Substitutions in an antibody Fv against an SCP2 domain-containing protein

The starting design was an antibody Fv modelled against a largely helical patch of an SCP2 domain-containing protein from Actinomycetota. All structures were predicted, and the binding outcomes were computed from them rather than measured.

Target sequence: MAKYLTQEWLDEVVRLGQSFPERAGTSARMQYRITNMPAGVEDCWFYWVVDNGKLLEAKIGQDPDPDFTMVVSYADNRLVQEGSLDPNAAFMQGKMKVTGSMAKLMALMPLTASPDYKAIQEQIREITEY

Starting design: VH: QVQLLQGGAGLLKPSETLSLTCAVYGGSISDYNWSWIRQPPGKGLEWIGEIKPDGSANYNPSLESRISISVDTSKNQVFLRVRFVTAADTAVYFCSGKYGNDNPFSPYHIWGQGTMVTVSS VL: DIVMTQSPLSLPVTPGEPASISCRSSQSLLDSDGASILVWYLQKPGQAPHLLIYLIRLRFSGVPGRFSGSGSGTDFTLKISRVEVEDVGVYYCMQFTLDSATFGQGTKLEIK

Predicted structure:
């Protein structure tokens, strides 16, 4: 079990994400900023590095040169994490705000829509403590 | 869930101003971008323009000089005005909405029932 | 302006058979000024259009799994794996940017 939005949790996500199949051209550096954290906690910044479909790295902090930045509230991101809010619905509703490269975001769509990704999201839920 | 109810008439003479309303229920008008889309009888869909929550608007360049889209937040209503109408403006006019706040991925997914507008010859 | 061209314009099908609708843009949707997004709508007779697919391939809430979207650049496809009688109507592709939107001409799907 790993606490949500900690480096320990991100390390587990990377370990599980190494099982993704290789997908040529599916590469991006994705910055997240989680707003409205509980109990007056500062915004949580973390980033992901995907290289040809493989999740190489995930770290608490700010990437100096992300391809795009995704801003989402703690409450909404937790609903997505828990599987009660469809991430596509969250995009459509404006709950996930994106700045930066649209081309890079769209290059990730085959990965994020895949059965492999959904299966790994389920495993991540099982190891996540809130 | 957000619902749209359209109002306004219907039959106009050439050179008159078309005025249509779109009432928004079940949501706040300031959470969305609002659009007008029209469909001449037996023809395809044509985008007219869009207004954002901050009041800025973009219009179809072929219609731009004649179009005004506005909102009244106190009445929760969206308006379309088309000046100097001709028979070519005869169409069903739809209002439509998408989530606002600069989300480039949000598609139009909220639609009014349509209002038939006929411009006599 | 980006021109969206659909084919075929008329598509008679037998229930239970697949259908495929093509949409082509006059310039790349990924390389246009600002973000451009491709969506698909169905307009049933006497109704407003309703959203089927957005971001090229994502199904809107409540859309049956038999609908799928694909494509990139200038060429996009909507597929129905097994057509049902309720799928009758006119299908439109649409692109939009921050400043404008353009529809294809429509494809009328009808039962033979």
């Amino acid at each position: 079990m790993a606490k949500y939005l900690t480096q320990e949790w991100l390390d587990e996500v990377v370990r599980l994400g190494q099982s993704f199949p290789e997908r040529a051209g599916t590469s991006a550096r994705m910055q997240y900023r989680i707003t409205n954290m509980p109990a007056g906690v500062e915004d949580c910044w973390f980033y992901w590095v995907v290289d040809n479909g493989k999740l190489l790295e995930a770290k608490i902090g700010q990437d100096p040169d992300p391809d795009f930045t995704m801003v989402v509230s703690y409450a909404d991101n937790r609903l997505v994490q828990e599987g009660s809010l469809d991430p596509n619905a969250a995009f459509m509703q404006g709950k996930m705000k994106v700045t930066g490269s649209m081309a890079k975001l769209m290059a990730l769509m085959p990965l994020t829509a895949s059965p492999d990704y959904k299966a790994i999201q389920e495993q991540i839920r099982e190891i996540t403590e809130y | 869930q957000v619902q749209l109810l359209q109002g306004g008439a219907g039959l106009l003479k050439p050179s008159e101003t078309l005025s249509l309303t779109c009432a928004v229920y079940g949501g706040s008008i300031s959470d969305y971008n609002w659009s007008w889309i029209r469909q001449p009888p037996g023809k395809g869909l044509e985008w007219i323009g869009e207004i954002k929550p901050d009041g800025s608007a973009n219009y179809n360049p072929s219609l731009e000089s004649r179009i005004s889209i506005s909102v009244d937040t106190s009445k929760n209503q969206v308006f379309l005005r088309v000046r100097f109408v001709t028979a070519a403006d005869t169409a069903v006019y739809f209002c439509s909405g998408k989530y606002g706040n600069d989300n480039p991925f949000s598609p139009y997914h909220i639609w009014g029932q349509g209002t038939m507008v006929t411009v006599s010859s | 302006d980006i021109v969206m061209t659909q084919s075929p314009l008329s598509l008679p099908v037998t229930p239970g058979e697949p259908a495929s609708i093509s949409c082509r843009s006059s310039q790349s949707l990924l390389d246009s000024d600002g973000a451009s997004i491709l969506v698909w709508y169905l307009q049933k007779p006497g109704q407003a259009p309703h959203l089927l697919i957005y971001l090229i391939r994502l199904r809107f809430s409540g859309v049956p799994g038999r609908f799928s979207g694909s494509g990139s650049g200038t060429d996009f496809t909507l597929k129905i794996s097994r057509v049902e009688v309720e799928d009758v109507g006119v299908y439109y592709c649409m692109q939009f940017t921050l400043d404008s939107a353009t529809f294809g001409q429509g494809t009328k799907l009808e039962i033979k």

Residues were numbered sequentially along each chain. Target Met92 lay at the centre of the site, surrounded by Tyr99, Pro107 and His109 of heavy CDR3 and by light Tyr54 and Phe60. Heavy Phe105 rested against target Phe91 and Met102, while heavy Asn103 and Ser106 hydrogen-bonded to the target backbone. Light CDR1 reached target Met102, and light CDR2 covered target Met106 and Met109.

1. After substitution of heavy asparagine 103 to histidine, the modelled interface was plausibly less stable. Asn103 had hydrogen-bonded to the backbone of target Phe91, and the mutant could not be placed reliably. The bulkier ring may have been unable to reproduce the geometry of that bond.

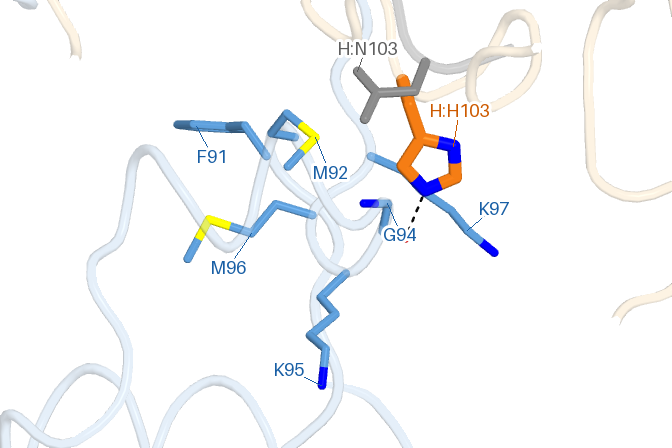
Heavy asparagine 103 (gray) to histidine (orange), with target residues including Phe91, Met92 and Gly94 in blue. Each close-up shows one of several predicted models, with close polar atoms joined by dashes; the text follows the consensus of the predictions, so the two can differ.

2. Where heavy asparagine 101 was changed to glycine, predicted affinity slipped. This CDR3 residue had made no consistent target contact, and the mutant's position was uncertain, so contacts did not explain the loss. Glycine may have made the loop too flexible.

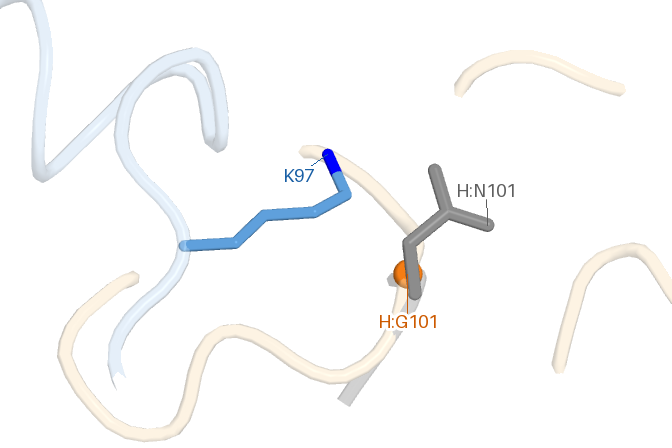
Heavy asparagine 101 to glycine, shown with target Lys97.

3. Changing heavy phenylalanine 105 to tyrosine raised predicted binding greatly. The ring stayed against target Phe91 and Met102. Elsewhere, light Asp33 gained backbone-to-backbone hydrogen bonds with target Met102 and Ala103, and light Arg57 reached target Met106, although light Leu58 lost target Asn88. The added hydroxyl showed no bond of its own to the target, so it may have acted by adjusting how the Fv sat. This mutant became the running best.

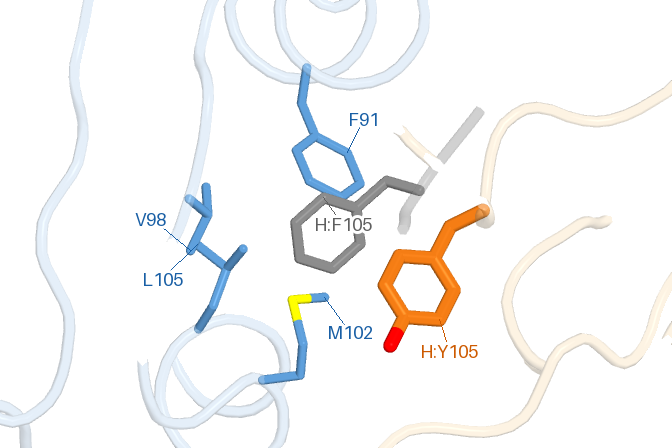
Heavy phenylalanine 105 to tyrosine, with target Phe91, Val98, Met102 and Leu105.

4. The heavy tyrosine 99 to asparagine change seemed to hurt predicted binding severely. Tyr99 had lain against target Met92 and Gln93, and no dependable binding arrangement emerged without it. A short amide probably could not replace the broad surface of the ring.

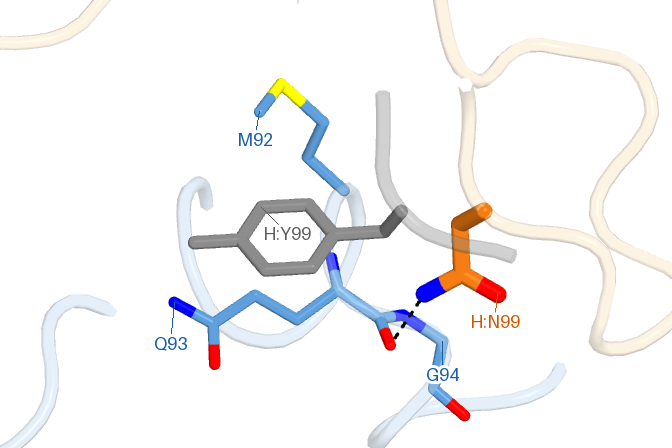
Heavy tyrosine 99 to asparagine, with target Met92, Gln93 and Gly94.

5. Computed affinity after changing heavy tyrosine 105 to glutamine was sharply reduced. Tyrosine had contacted target Phe91 and Met102, whereas the glutamine mutant had no well-defined placement. Aromatic rings pair well with phenylalanine and methionine, and a flexible polar chain was likely a poor substitute.

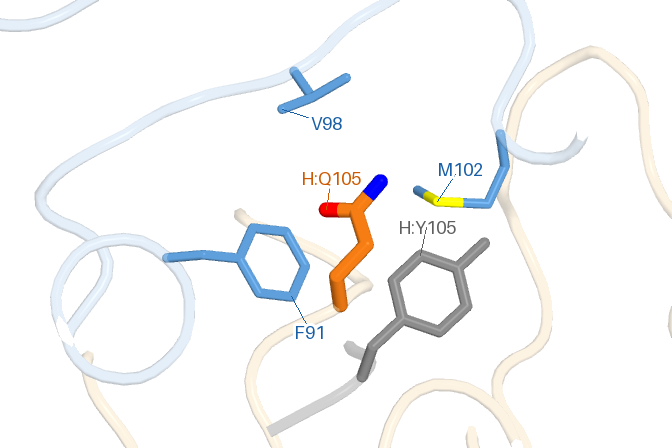
Heavy tyrosine 105 to glutamine, with target Phe91, Val98 and Met102.

6. The light tyrosine 54 to phenylalanine form was predicted to perform better than the running best. In that design, this framework tyrosine had touched only target Met92; phenylalanine also met Asn88 and Phe91. Light Arg57 regained target Met109, light Leu58 regained target Asn88, and the backbone of light Arg59 hydrogen-bonded to that same asparagine. Removing the hydroxyl perhaps let the ring and the adjoining loop settle closer. The substitution was carried forward.

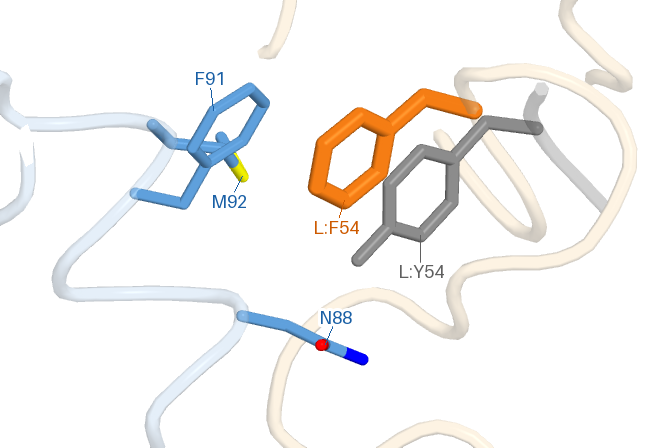
Light tyrosine 54 to phenylalanine, with target Asn88, Phe91 and Met92.

7. With light leucine 58 changed to aspartate, the modelled interface was plausibly far less stable. This CDR2 leucine had nestled against target Asn88, Phe91 and Met109, and the mutant complex could not be modelled with confidence. Burying a charge against that mostly nonpolar surface was probably costly.

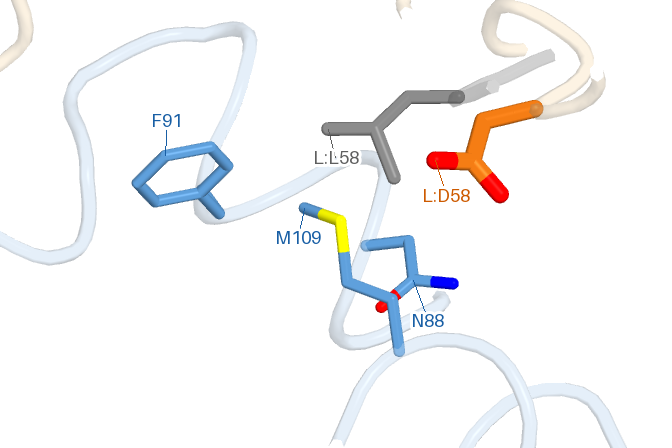
Light leucine 58 to aspartate, with target Asn88, Phe91 and Met109.

8. Where light glycine 34 to asparagine was combined with light serine 61 to tryptophan, expected affinity fell steeply. Gly34 had grazed target Met102 and Ala103, while asparagine grazed only Ala103. Ser61 had brushed target Asp86 and Ala89, while tryptophan lay against Asp86. Loop strain or excess bulk could have been responsible, but the contacts gave no clear cause and neither substitution was tested alone.

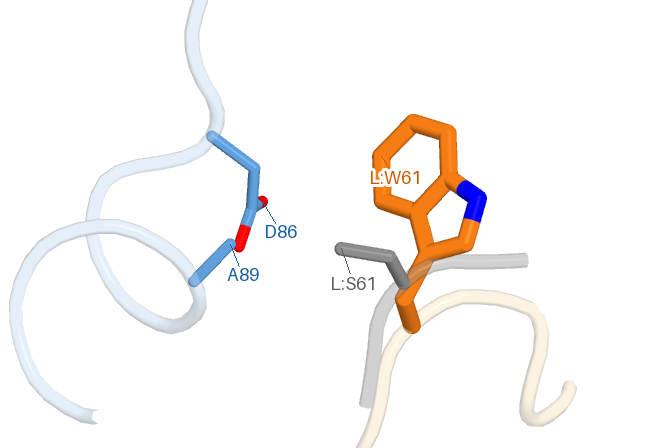
Light serine 61 to tryptophan, with target Asp86 and Ala89.

9. Changing light alanine 35 to valine lowered predicted binding. Both side chains touched target Met102, but nearby light Asp33 lost its packing and backbone hydrogen bond with that residue, and heavy Ser106 lost its packing against target Met92. The branched side chain may have pushed light CDR1 away from the target.

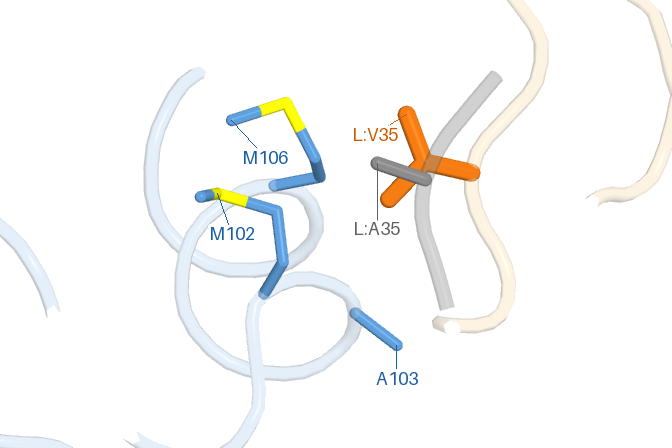
Light alanine 35 to valine, with target Met102, Ala103 and Met106.

10. Together, heavy asparagine 101 to arginine and heavy tyrosine 105 to leucine seemed to hurt modelled binding badly. In the running best, Asn101 hydrogen-bonded to the backbone of target Met92 and Gln93, and Tyr105 met target Phe91 and Met102. The mutant gave no trustworthy placement. Loss of the amide, the ring or both could have accounted for this.

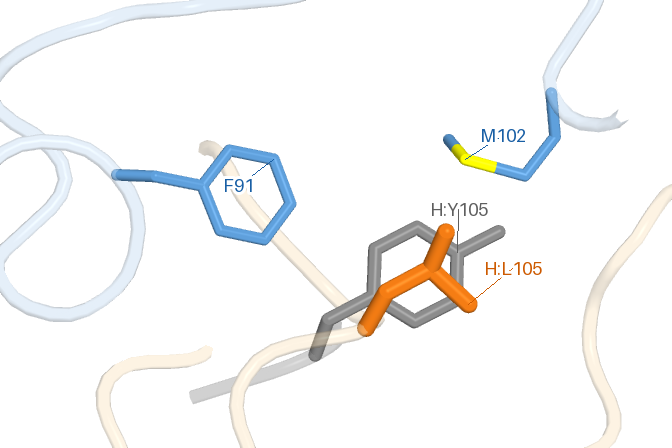
Heavy tyrosine 105 to leucine, with target Phe91 and Met102.

11. Predicted affinity after changing heavy proline 107 to leucine was greatly reduced. Proline had sat against target Met92, which leucine only skimmed. Packing also disappeared between heavy Asn103 and target Phe91, light Arg57 and target Met109, and light Leu58 and target Asn88. These scattered losses suggested that the compact, rigid proline helped seat both chains.

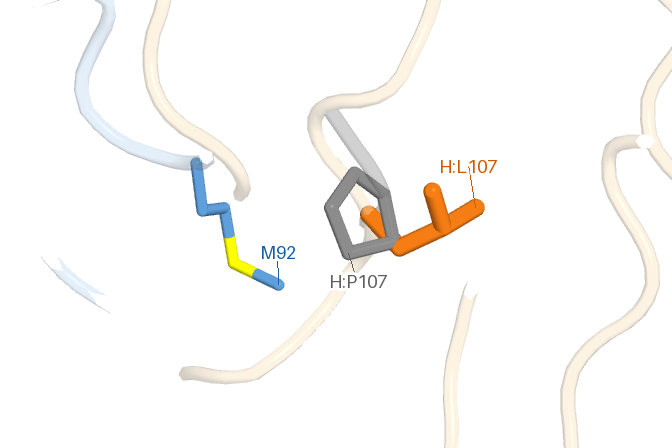
Heavy proline 107 to leucine, with target Met92.

12. The heavy proline 107 to valine form was computed to perform worse than the running best. Valine kept contact with target Met92, but heavy Tyr99 and Ser106 no longer packed there, and light Leu55 lost target Met106. New contacts elsewhere with target Gly94, Ala89 and Asp86 evidently did not compensate. Valine cost less than leucine, perhaps because it was closer to proline in size.

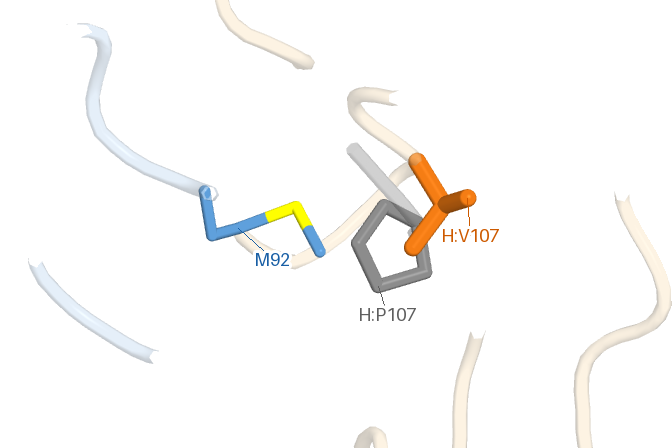
Heavy proline 107 to valine, with target Met92.

13. After light aspartate 33 to asparagine and light arginine 57 to methionine, the predicted interface was plausibly more stable. Asn33 kept the packing and backbone hydrogen bond with target Met102 but lost the bond to Ala103. Met57, like arginine, lay against target Met106 and Met109. Light Ile56 gained target Met106, while heavy Ser106 lost packing against target Met92. Neutral side chains may have suited this methionine-rich surface better, although their contributions could not be separated. Both were carried forward.

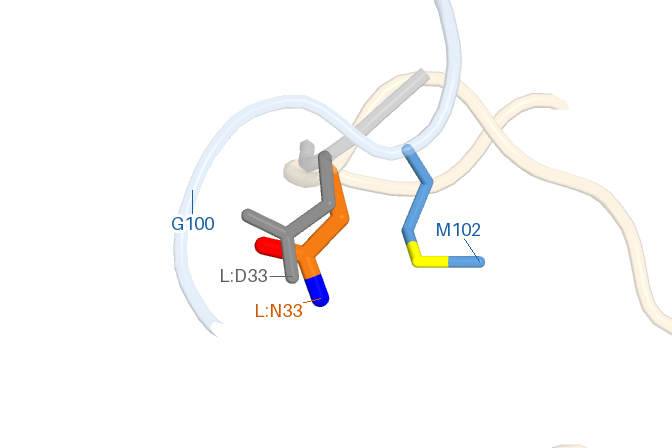
Light aspartate 33 to asparagine, with target Gly100 and Met102.

14. Where light phenylalanine 54 to leucine accompanied light serine 61 to proline, expected affinity declined. Leucine retained target Met92 but lost Asn88 and Phe91. Proline met target Asp86 and Ala89 more fully than serine had, and light Asn33 gained a backbone hydrogen bond with target Ala103. Losing the aromatic ring may have outweighed these gains, though an effect of the proline could not be excluded.

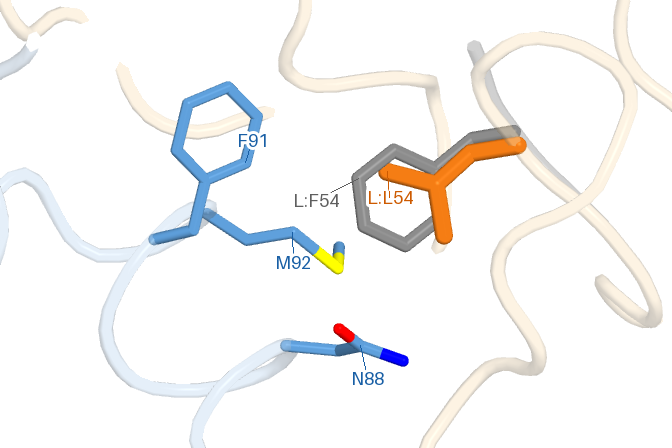
Light phenylalanine 54 to leucine, with target Asn88, Phe91 and Met92.

The best design overall was mutant 13, which had a confidently modelled interface and was predicted to bind far better than the start. It carried heavy phenylalanine 105 to tyrosine, light tyrosine 54 to phenylalanine, light aspartate 33 to asparagine and light arginine 57 to methionine.

Final design: VH: QVQLLQGGAGLLKPSETLSLTCAVYGGSISDYNWSWIRQPPGKGLEWIGEIKPDGSANYNPSLESRISISVDTSKNQVFLRVRFVTAADTAVYFCSGKYGNDNPYSPYHIWGQGTMVTVSS VL: DIVMTQSPLSLPVTPGEPASISCRSSQSLLDSNGASILVWYLQKPGQAPHLLIFLIMLRFSGVPGRFSGSGSGTDFTLKISRVEVEDVGVYYCMQFTLDSATFGQGTKLEIK

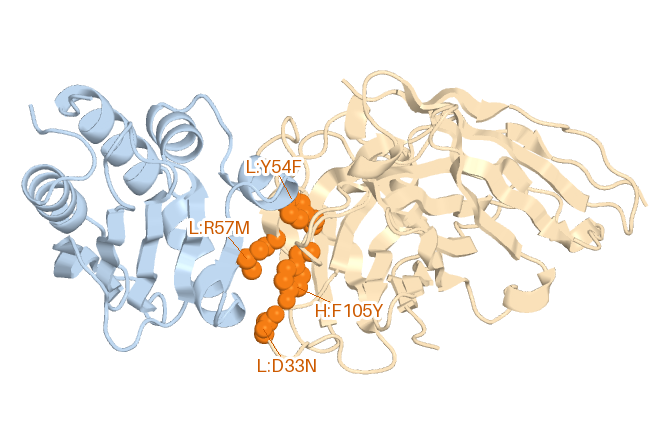
The final complex, with the target in pale blue, the binder in pale orange and side chains that differ from the start as orange spheres.

The predictions favored a binder that enclosed target Phe91 and Met92 with rings: tyrosines at heavy 99 and 105, proline at heavy 107 and phenylalanine at light 54. The preference for a hydroxyl depended on position, since it helped at heavy 105 and was better removed at light 54. Asparagines at heavy 101 and 103 suited the target's exposed backbone. Along target Met102, Met106 and Met109, the favored residues were a small alanine at light 35, a nonpolar leucine at light 58 and, as a pair, neutral asparagine and methionine at light 33 and 57. The predictions disfavored replacing interface aromatics with amides, putting a negative charge at light 58, adding bulk at light 35, and giving up the proline or asparagines of heavy CDR3.